# A minibinder interface with S-adenosylmethionine decarboxylase proenzyme

The target is S-adenosylmethionine decarboxylase proenzyme from Myxococcota.

Target sequence: MVGTRGRHLVVEYHGCKSTHLDDQAFIRELLCEAAEAAGATVLAVHVHGFEPQGVAGVAVLAESHLSIHTWPEVGYVAADLYTCGDCVPQRAHDVLVAALQAQRCEVMELARGVPGGERSLGLVRLHTENLEPPRVFSRPVAVSEVASADQPEAADARADEAASSASRSRS

Starting binder sequence: MSLLKLIRKYVEVVDRLAELAREAKTEEEKEKVRRKLEEAIEYFEEKSKDPKMYNARGILVALRRVLAELEQ

Computed backbone of the complex, before any changes:
């Protein structure tokens, strides 16, 4: 039974800066492009929008599936990137990192459907990826320009602190 | 071309450069790959200065990872 082996990435995307996390058309296209990057064949895509916001989506693949669930209010996205055969789910992950503009990722890789033993499931690795902050925010926004119309929100300051702390902890 | 399709093509470029880096055996081959990586990095560094091109930063991080691995 040679056709059951697969790779499954379970991924947490944190600090996502994309303004499209609540955009169902964006999420639908994202699943398709991620699947294409992995070398998979998309059979069907289903996307559902939630109240007050958030999107869930599933791409059914000839090679298994991709799934995604977004929390725009937090900038958090959870995904399953599961493929079999010669597919490379790492490429789907790379597309998601860029498209979601994630600042930090937690990645669990599983071997699935492994033949010939007592277990068909294996943990390959669990790791964190810390990404560089955007250049636009490489220095504090000029808050000393008091009375400027475009002042930063508290959420932006919180995001900058989280990104800086995560980067330092990796060194 | 849509933004997401462009991102996928950039990921494919990074993956191809990573493959070339793994296949390079001679110093001449490694230097050719290094030059390609450095040119791509410069391109995305310039792109990442534009707030509308925020997505370029993810690609830049991936390219820098490949360059670091090549130089080991």
């Amino acid at each position: 039974m040679v056709g059951t082996r697969g790779r499954h990435l379970v991924v947490e995307y944190h600090g996502c800066k994309s303004t499209h996390l609540d955009d169902q058309a964006f999420i639908r296209e994202l699943l398709c492009e991620a699947a294409e990057a992995a070398g998979a064949t998309v059979l069907a895509v289903h996307v559902h929008g939630f109240e007050p916001q958030g999107v869930a989506g599933v791409a059914v693949l000839a090679e298994s599936h991709l799934s995604i669930h977004t929390w725009p209010e937090v900038g958090y996205v959870a995904a399953d990137l599961y493929t079999c055969g010669d597919c490379v789910p790492q490429r789907a992950h790379d597309v998601l990192v860029a498209a979601l503009q994630a600042q930090r990722c937690e990645v669990m890789e599983l071997a699935r459907g492994v033949p010939g033993g007592e277990r068909s499931l294996g943990l390959v690795r669990l790791h964190t990826e810390n990404l560089e902050p955007p250049r636009v925010f490489s220095r504090p926004v000029a808050v000393s320009e008091v009375a400027s119309a475009d002042q930063p929100e508290a959420a932006d300051a919180r995001a900058d602190e989280a990104a800086s702390s995560a980067s330092r902890s990796r060194s | 071309m849509s933004l997401l399709k462009l991102i996928r093509k950039y990921v494919e470029v990074v993956d191809r450069l990573a493959e070339l880096a793994r296949e390079a055996k001679t110093e001449e081959e490694k230097e050719k790959v290094r030059r390609k990586l450095e040119e791509a990095i410069e391109y995305f560094e310039e792109k990442s200065k534009d707030p509308k091109m925020y997505n370029a930063r993810g690609i830049l991080v991936a390219l820098r990872r490949v360059l670091a691995e090549l130089e080991q």

None of these binders has been made or tested, and all structures and binding effects are predictions.

## The binder's first helix

The first candidate substitutes L to P at position 4 and is predicted to bind more weakly than the starting design. Like leucine, proline rests against target F26, E29, L30 and E33, but the binder adopts a different pose. The compact, rigid ring may fit this partly hydrophobic patch less well in this sequence. The starting design remains the running best.

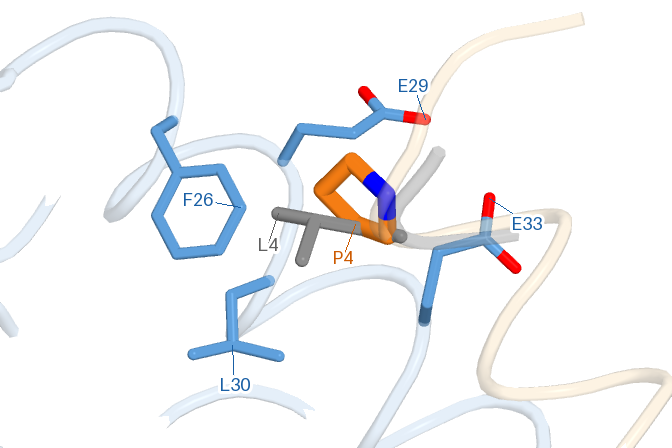
L to P at position 4 beside target F26, E29, L30 and E33, with the old side chain gray, the new one orange and target residues blue. Each close-up shows one of several predicted models, with close polar atoms joined by dashes; the discussion ignores those that don't recur across predictions.

The next candidate combines L to I at position 4, R to K at 8, V to N at 11 and R to A at 57. The calculation strongly disfavors it and finds no reliable pose. The original residues all meet the target, with binder V11 lying against target R91, D94 and V95, and binder R57 against target P134. No single substitution can be blamed.

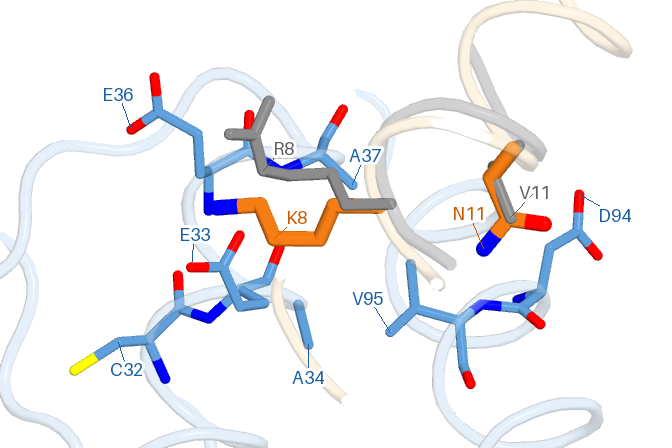
R to K at position 8 and V to N at 11, near target E33, E36, A37, D94 and V95.

With R to I at position 8 alone, predicted binding is much weaker. Binder R8 lies along target E33, E36 and A37 and forms a salt bridge with E33. Isoleucine offers neither the reach nor the charge for this acidic surface, which probably explains why no dependable pose emerges.

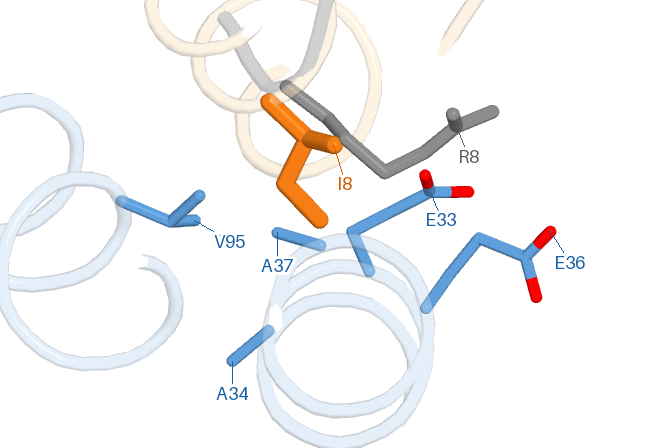
R to I at position 8, near target E33, E36 and A37.

## Around the start of the third helix

A candidate pairing V to I at position 14 with M to E at 53 is predicted to bind more tightly and becomes the running best. Neither position touches the target steadily, before or after, so direct contacts do not explain the gain. The pose shifts, bringing binder L4 against target A99 and binder Y43 against target A159, while binder N55 gains a hydrogen bond to target Q101.

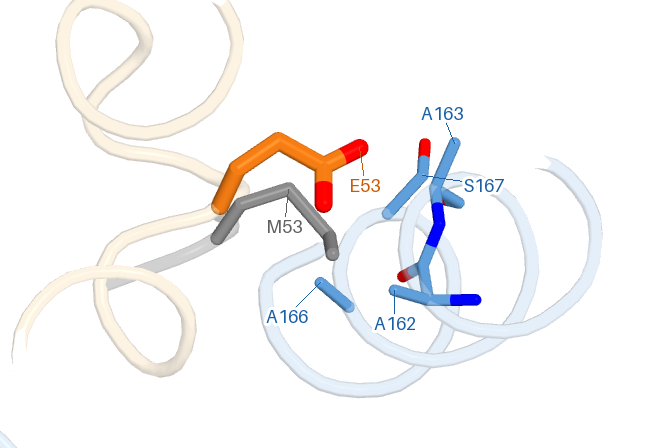
M to E at position 53, with target A162, A163, A166 and S167.

Substituting L to I at positions 3 and 6, R to F at 8 and G to Y at 58 gives much weaker predicted binding. No trustworthy pose is found. The leucines have no steady target partners, but phenylalanine cannot keep the salt bridge to target E33. Tyrosine may also crowd target V97 and A98, which the glycine only grazes.

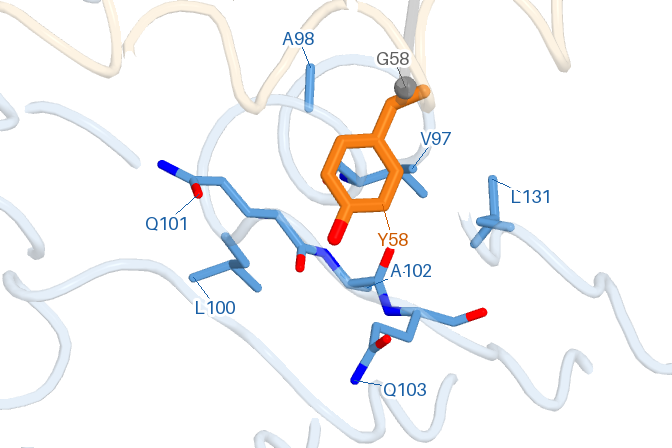
G to Y at position 58, near target V97, A98 and L131.

N to Y at position 55 is strongly favored by the calculation, and this candidate becomes the running best. Asparagine hydrogen-bonds to target Q101 and the backbone of A98. Tyrosine gives up those bonds and lies against A98 in a shifted pose. Covering this small nonpolar residue with a ring appears to be worth more than the polar contacts it replaces.

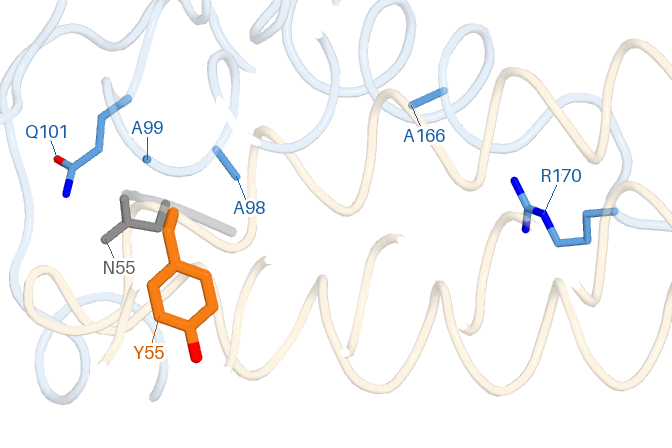
N to Y at position 55, near target A98, A99 and Q101.

## Charged contacts across the interface

The following candidate carries D to E at position 15, I to E at 59, R to K at 65 and L to H at 67. It is predicted to bind far more weakly, and its placement is uncertain. In the running best, binder D15 and R65 form salt bridges with target R91 and D94, respectively, and binder I59 rests on target A98. The substitutions preserve those charges but alter their reach, and put an acid at a nonpolar contact. Any of these could contribute.

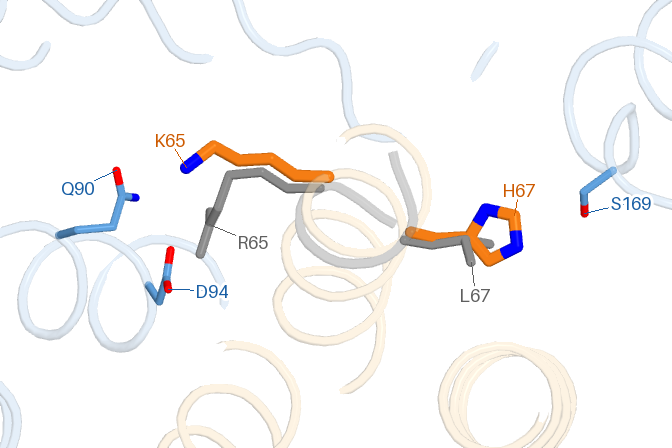
R to K at position 65 and L to H at 67, with target Q90, D94 and S169.

E to D at position 38 together with R to F at 65 is also heavily disfavored by the calculation, with no reliable pose. Binder E38 merely brushes target S169, whereas binder R65 lies against target Q90 and pairs with D94. Losing that salt bridge is the likelier cause, although the substitutions are not tested separately.

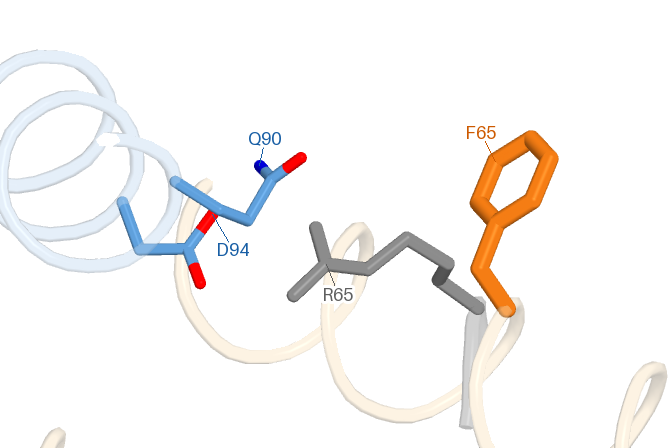
R to F at position 65, beside target Q90 and D94.

For R to L at position 8, Y to D at 54, Y to R at 55 and R to H at 57, predicted binding is far weaker. The binder has no credible placement. These substitutions remove the arginines that pair with target E33 and E132, along with the rings covering target K17, Q101 and A98. Binder Y54's hydrogen bond to target Q103 is also at stake, so the cost cannot be assigned.

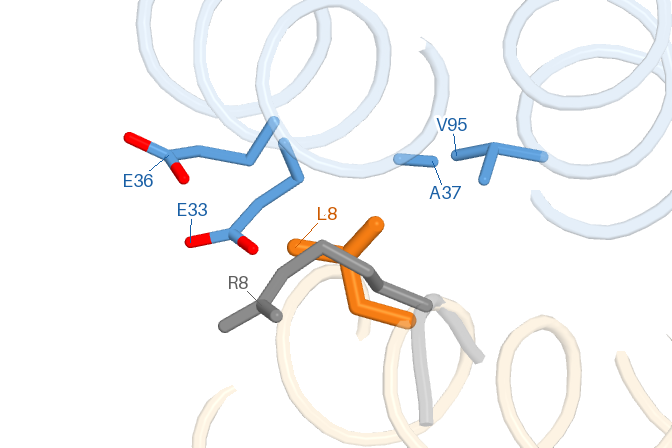
R to L at position 8, near target E33, E36, A37 and V95.

Another candidate joins R to K at position 8, D to N at 15, Y to K at 55 and A to V at 62. Predicted binding is much weaker. In a shifted pose, binder K8 forms salt bridges with target E33 and E36, so lysine can serve the acidic patch. Binder N15 trades the salt bridge to target R91 for a hydrogen bond to D94, while position 62 still only grazes D94. Binder K55 and I59 both lose touch with target A98, and new salt bridges elsewhere apparently fail to compensate.

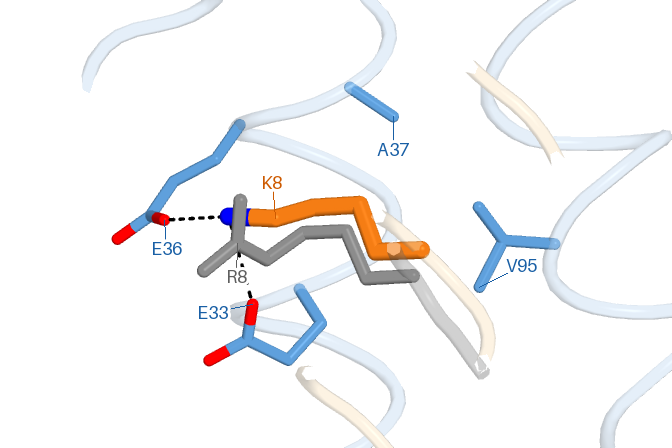
R to K at position 8, with target E33, E36, A37 and V95.

## The amino terminus and the third helix

L to E at position 4 is strongly disfavored by the calculation. Leucine sits among target F26, E29, L30 and A99, whereas glutamate ends up against target L131 in a different pose. A negative charge is probably unwelcome on a hydrophobic patch bordered by acids.

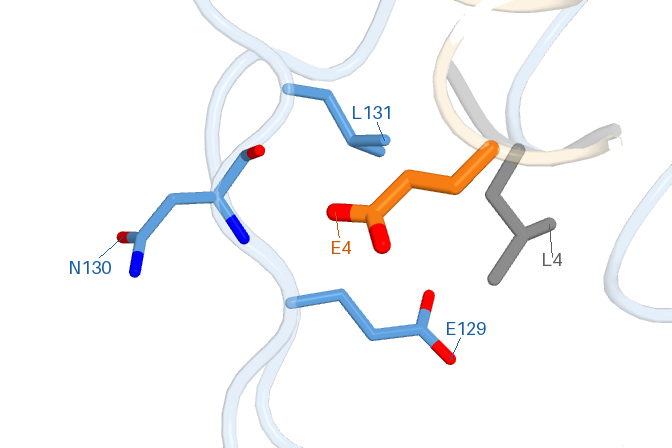
L to E at position 4, with target E129, N130 and L131.

A candidate with D to E at position 15, R to E at 35, V to I at 61 and R to H at 65 is predicted to bind much more weakly. The binder docks differently, losing its salt bridges to target R91 and D94. Binder E15 now meets target K17, while binder I61 and H65 move to the patch around target F26 and E29. Position 35 stays clear of the target. The new contacts seem a poor exchange for the original arrangement.

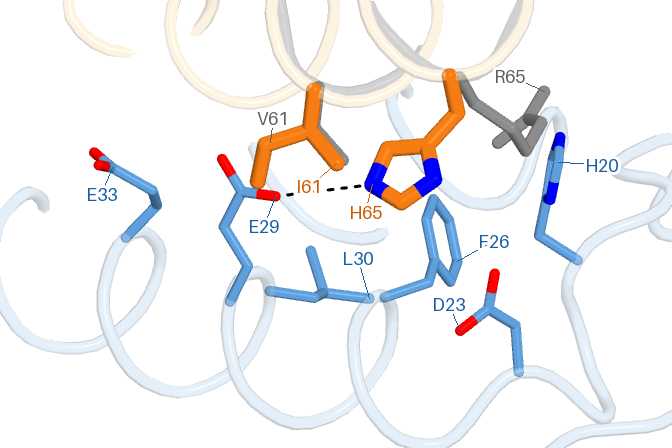
V to I at position 61 and R to H at 65, near target H20, F26, E29, L30 and E33.

Predicted binding is weaker with L to F at position 3 and G to A at 58. Phenylalanine reaches target F26 and A99, where leucine has no steady contact, and alanine presses on target V97 and A98. The pose is different, however. Even a methyl group at position 58 may disturb the close approach that glycine allows, though this pair cannot establish that.

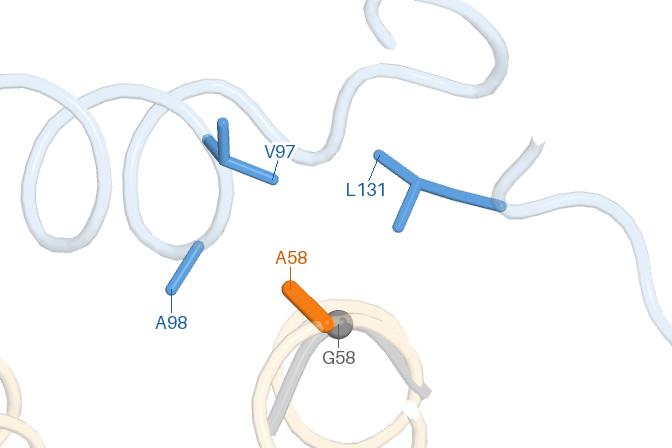
G to A at position 58, beside target V97, A98 and L131.

The calculation sharply disfavors L to S at position 4. No dependable pose remains. Small, polar serine probably cannot replace leucine's cover of target F26, L30 and A99.

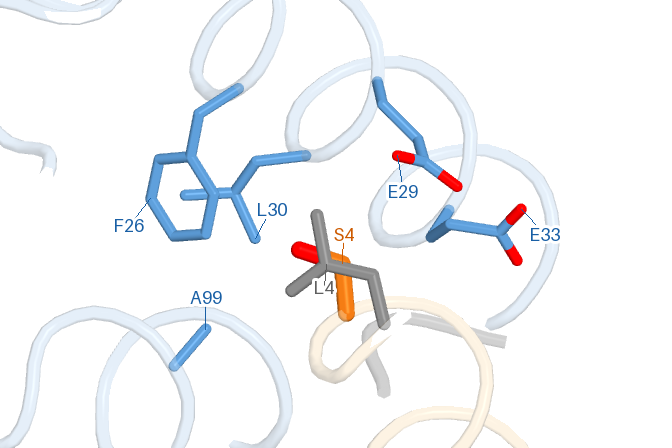
L to S at position 4, near target F26, E29, L30, E33 and A99.

The next candidate brings together L to F at position 3, L to P at 4, Y to F at 54 and Y to W at 55. It is predicted to bind more tightly and becomes the running best. In a shifted pose, binder F3 meets target A99, which position 4 no longer touches, while binder P4 covers target F26, E29, L30 and E33. Binder F54 loses tyrosine's hydrogen bond but spreads across target K17, Q101, Q103, L131 and P133. Position 55 moves from target A98 to Q101, and binder R57 gains a hydrogen bond to the backbone of target L131. Broader aromatic packing may offset proline's earlier cost, but no substitution can take individual credit.

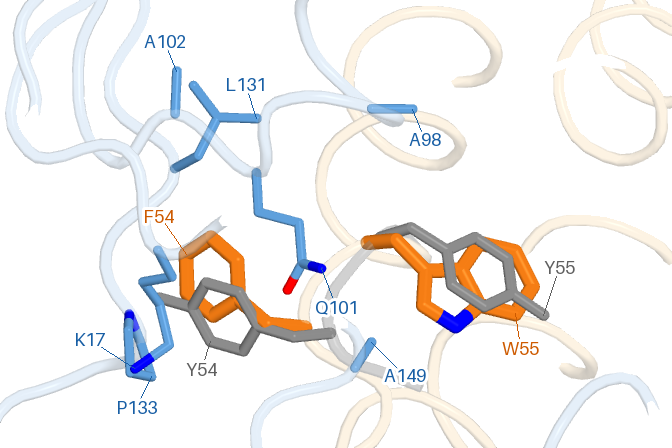
Y to F at position 54 and Y to W at 55, near target K17, A98, Q101, L131 and P133.

With P to K at position 4, predicted binding becomes far weaker. The pose is no longer reliable. Although target E29 and E33 lie nearby, a charged amine probably suits F26 and L30 less well than proline's nonpolar ring.

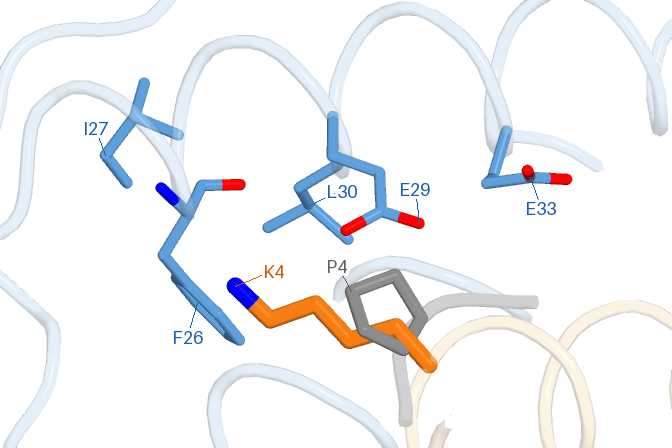
P to K at position 4, near target F26, E29, L30 and E33.

## The interface as a whole

The best design overall carries F3, P4, I14, E53, F54 and W55. It is predicted to bind much more tightly than the starting design, with a confidently modelled interface in which binder E53 now pairs with target R158.

Final binder sequence: MSFPKLIRKYVEVIDRLAELAREAKTEEEKEKVRRKLEEAIEYFEEKSKDPKEFWARGILVALRRVLAELEQ

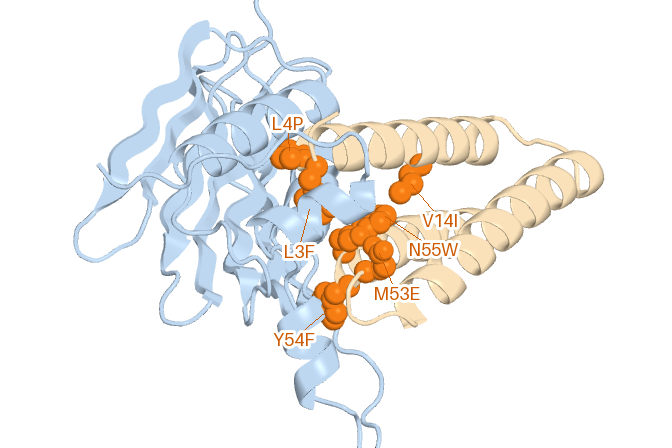
The whole final complex, with the target pale blue, the binder pale orange and side chains that differ from the start shown as orange spheres.

The predictions favor a nonpolar residue at binder position 4, against target F26 and L30: leucine, or proline alongside the accompanying aromatic substitutions. They favor a long, positive side chain at position 8, facing target E33, and aromatic rings at 54 and 55, around target A98, Q101 and L131. The clearest single gain comes from replacing asparagine with tyrosine at 55.

The favored designs also retain binder I7, V11 and I59 against the target helix bearing V95 and A98, flanked by salt bridges from binder D15 to target R91 and binder R65 to target D94. These positions are never varied alone, so their roles are less certain.

The calculations argue against charged or small polar residues at position 4 and hydrophobic replacements at 8. More tentatively, they discourage charges at 55 and anything larger than glycine at 58.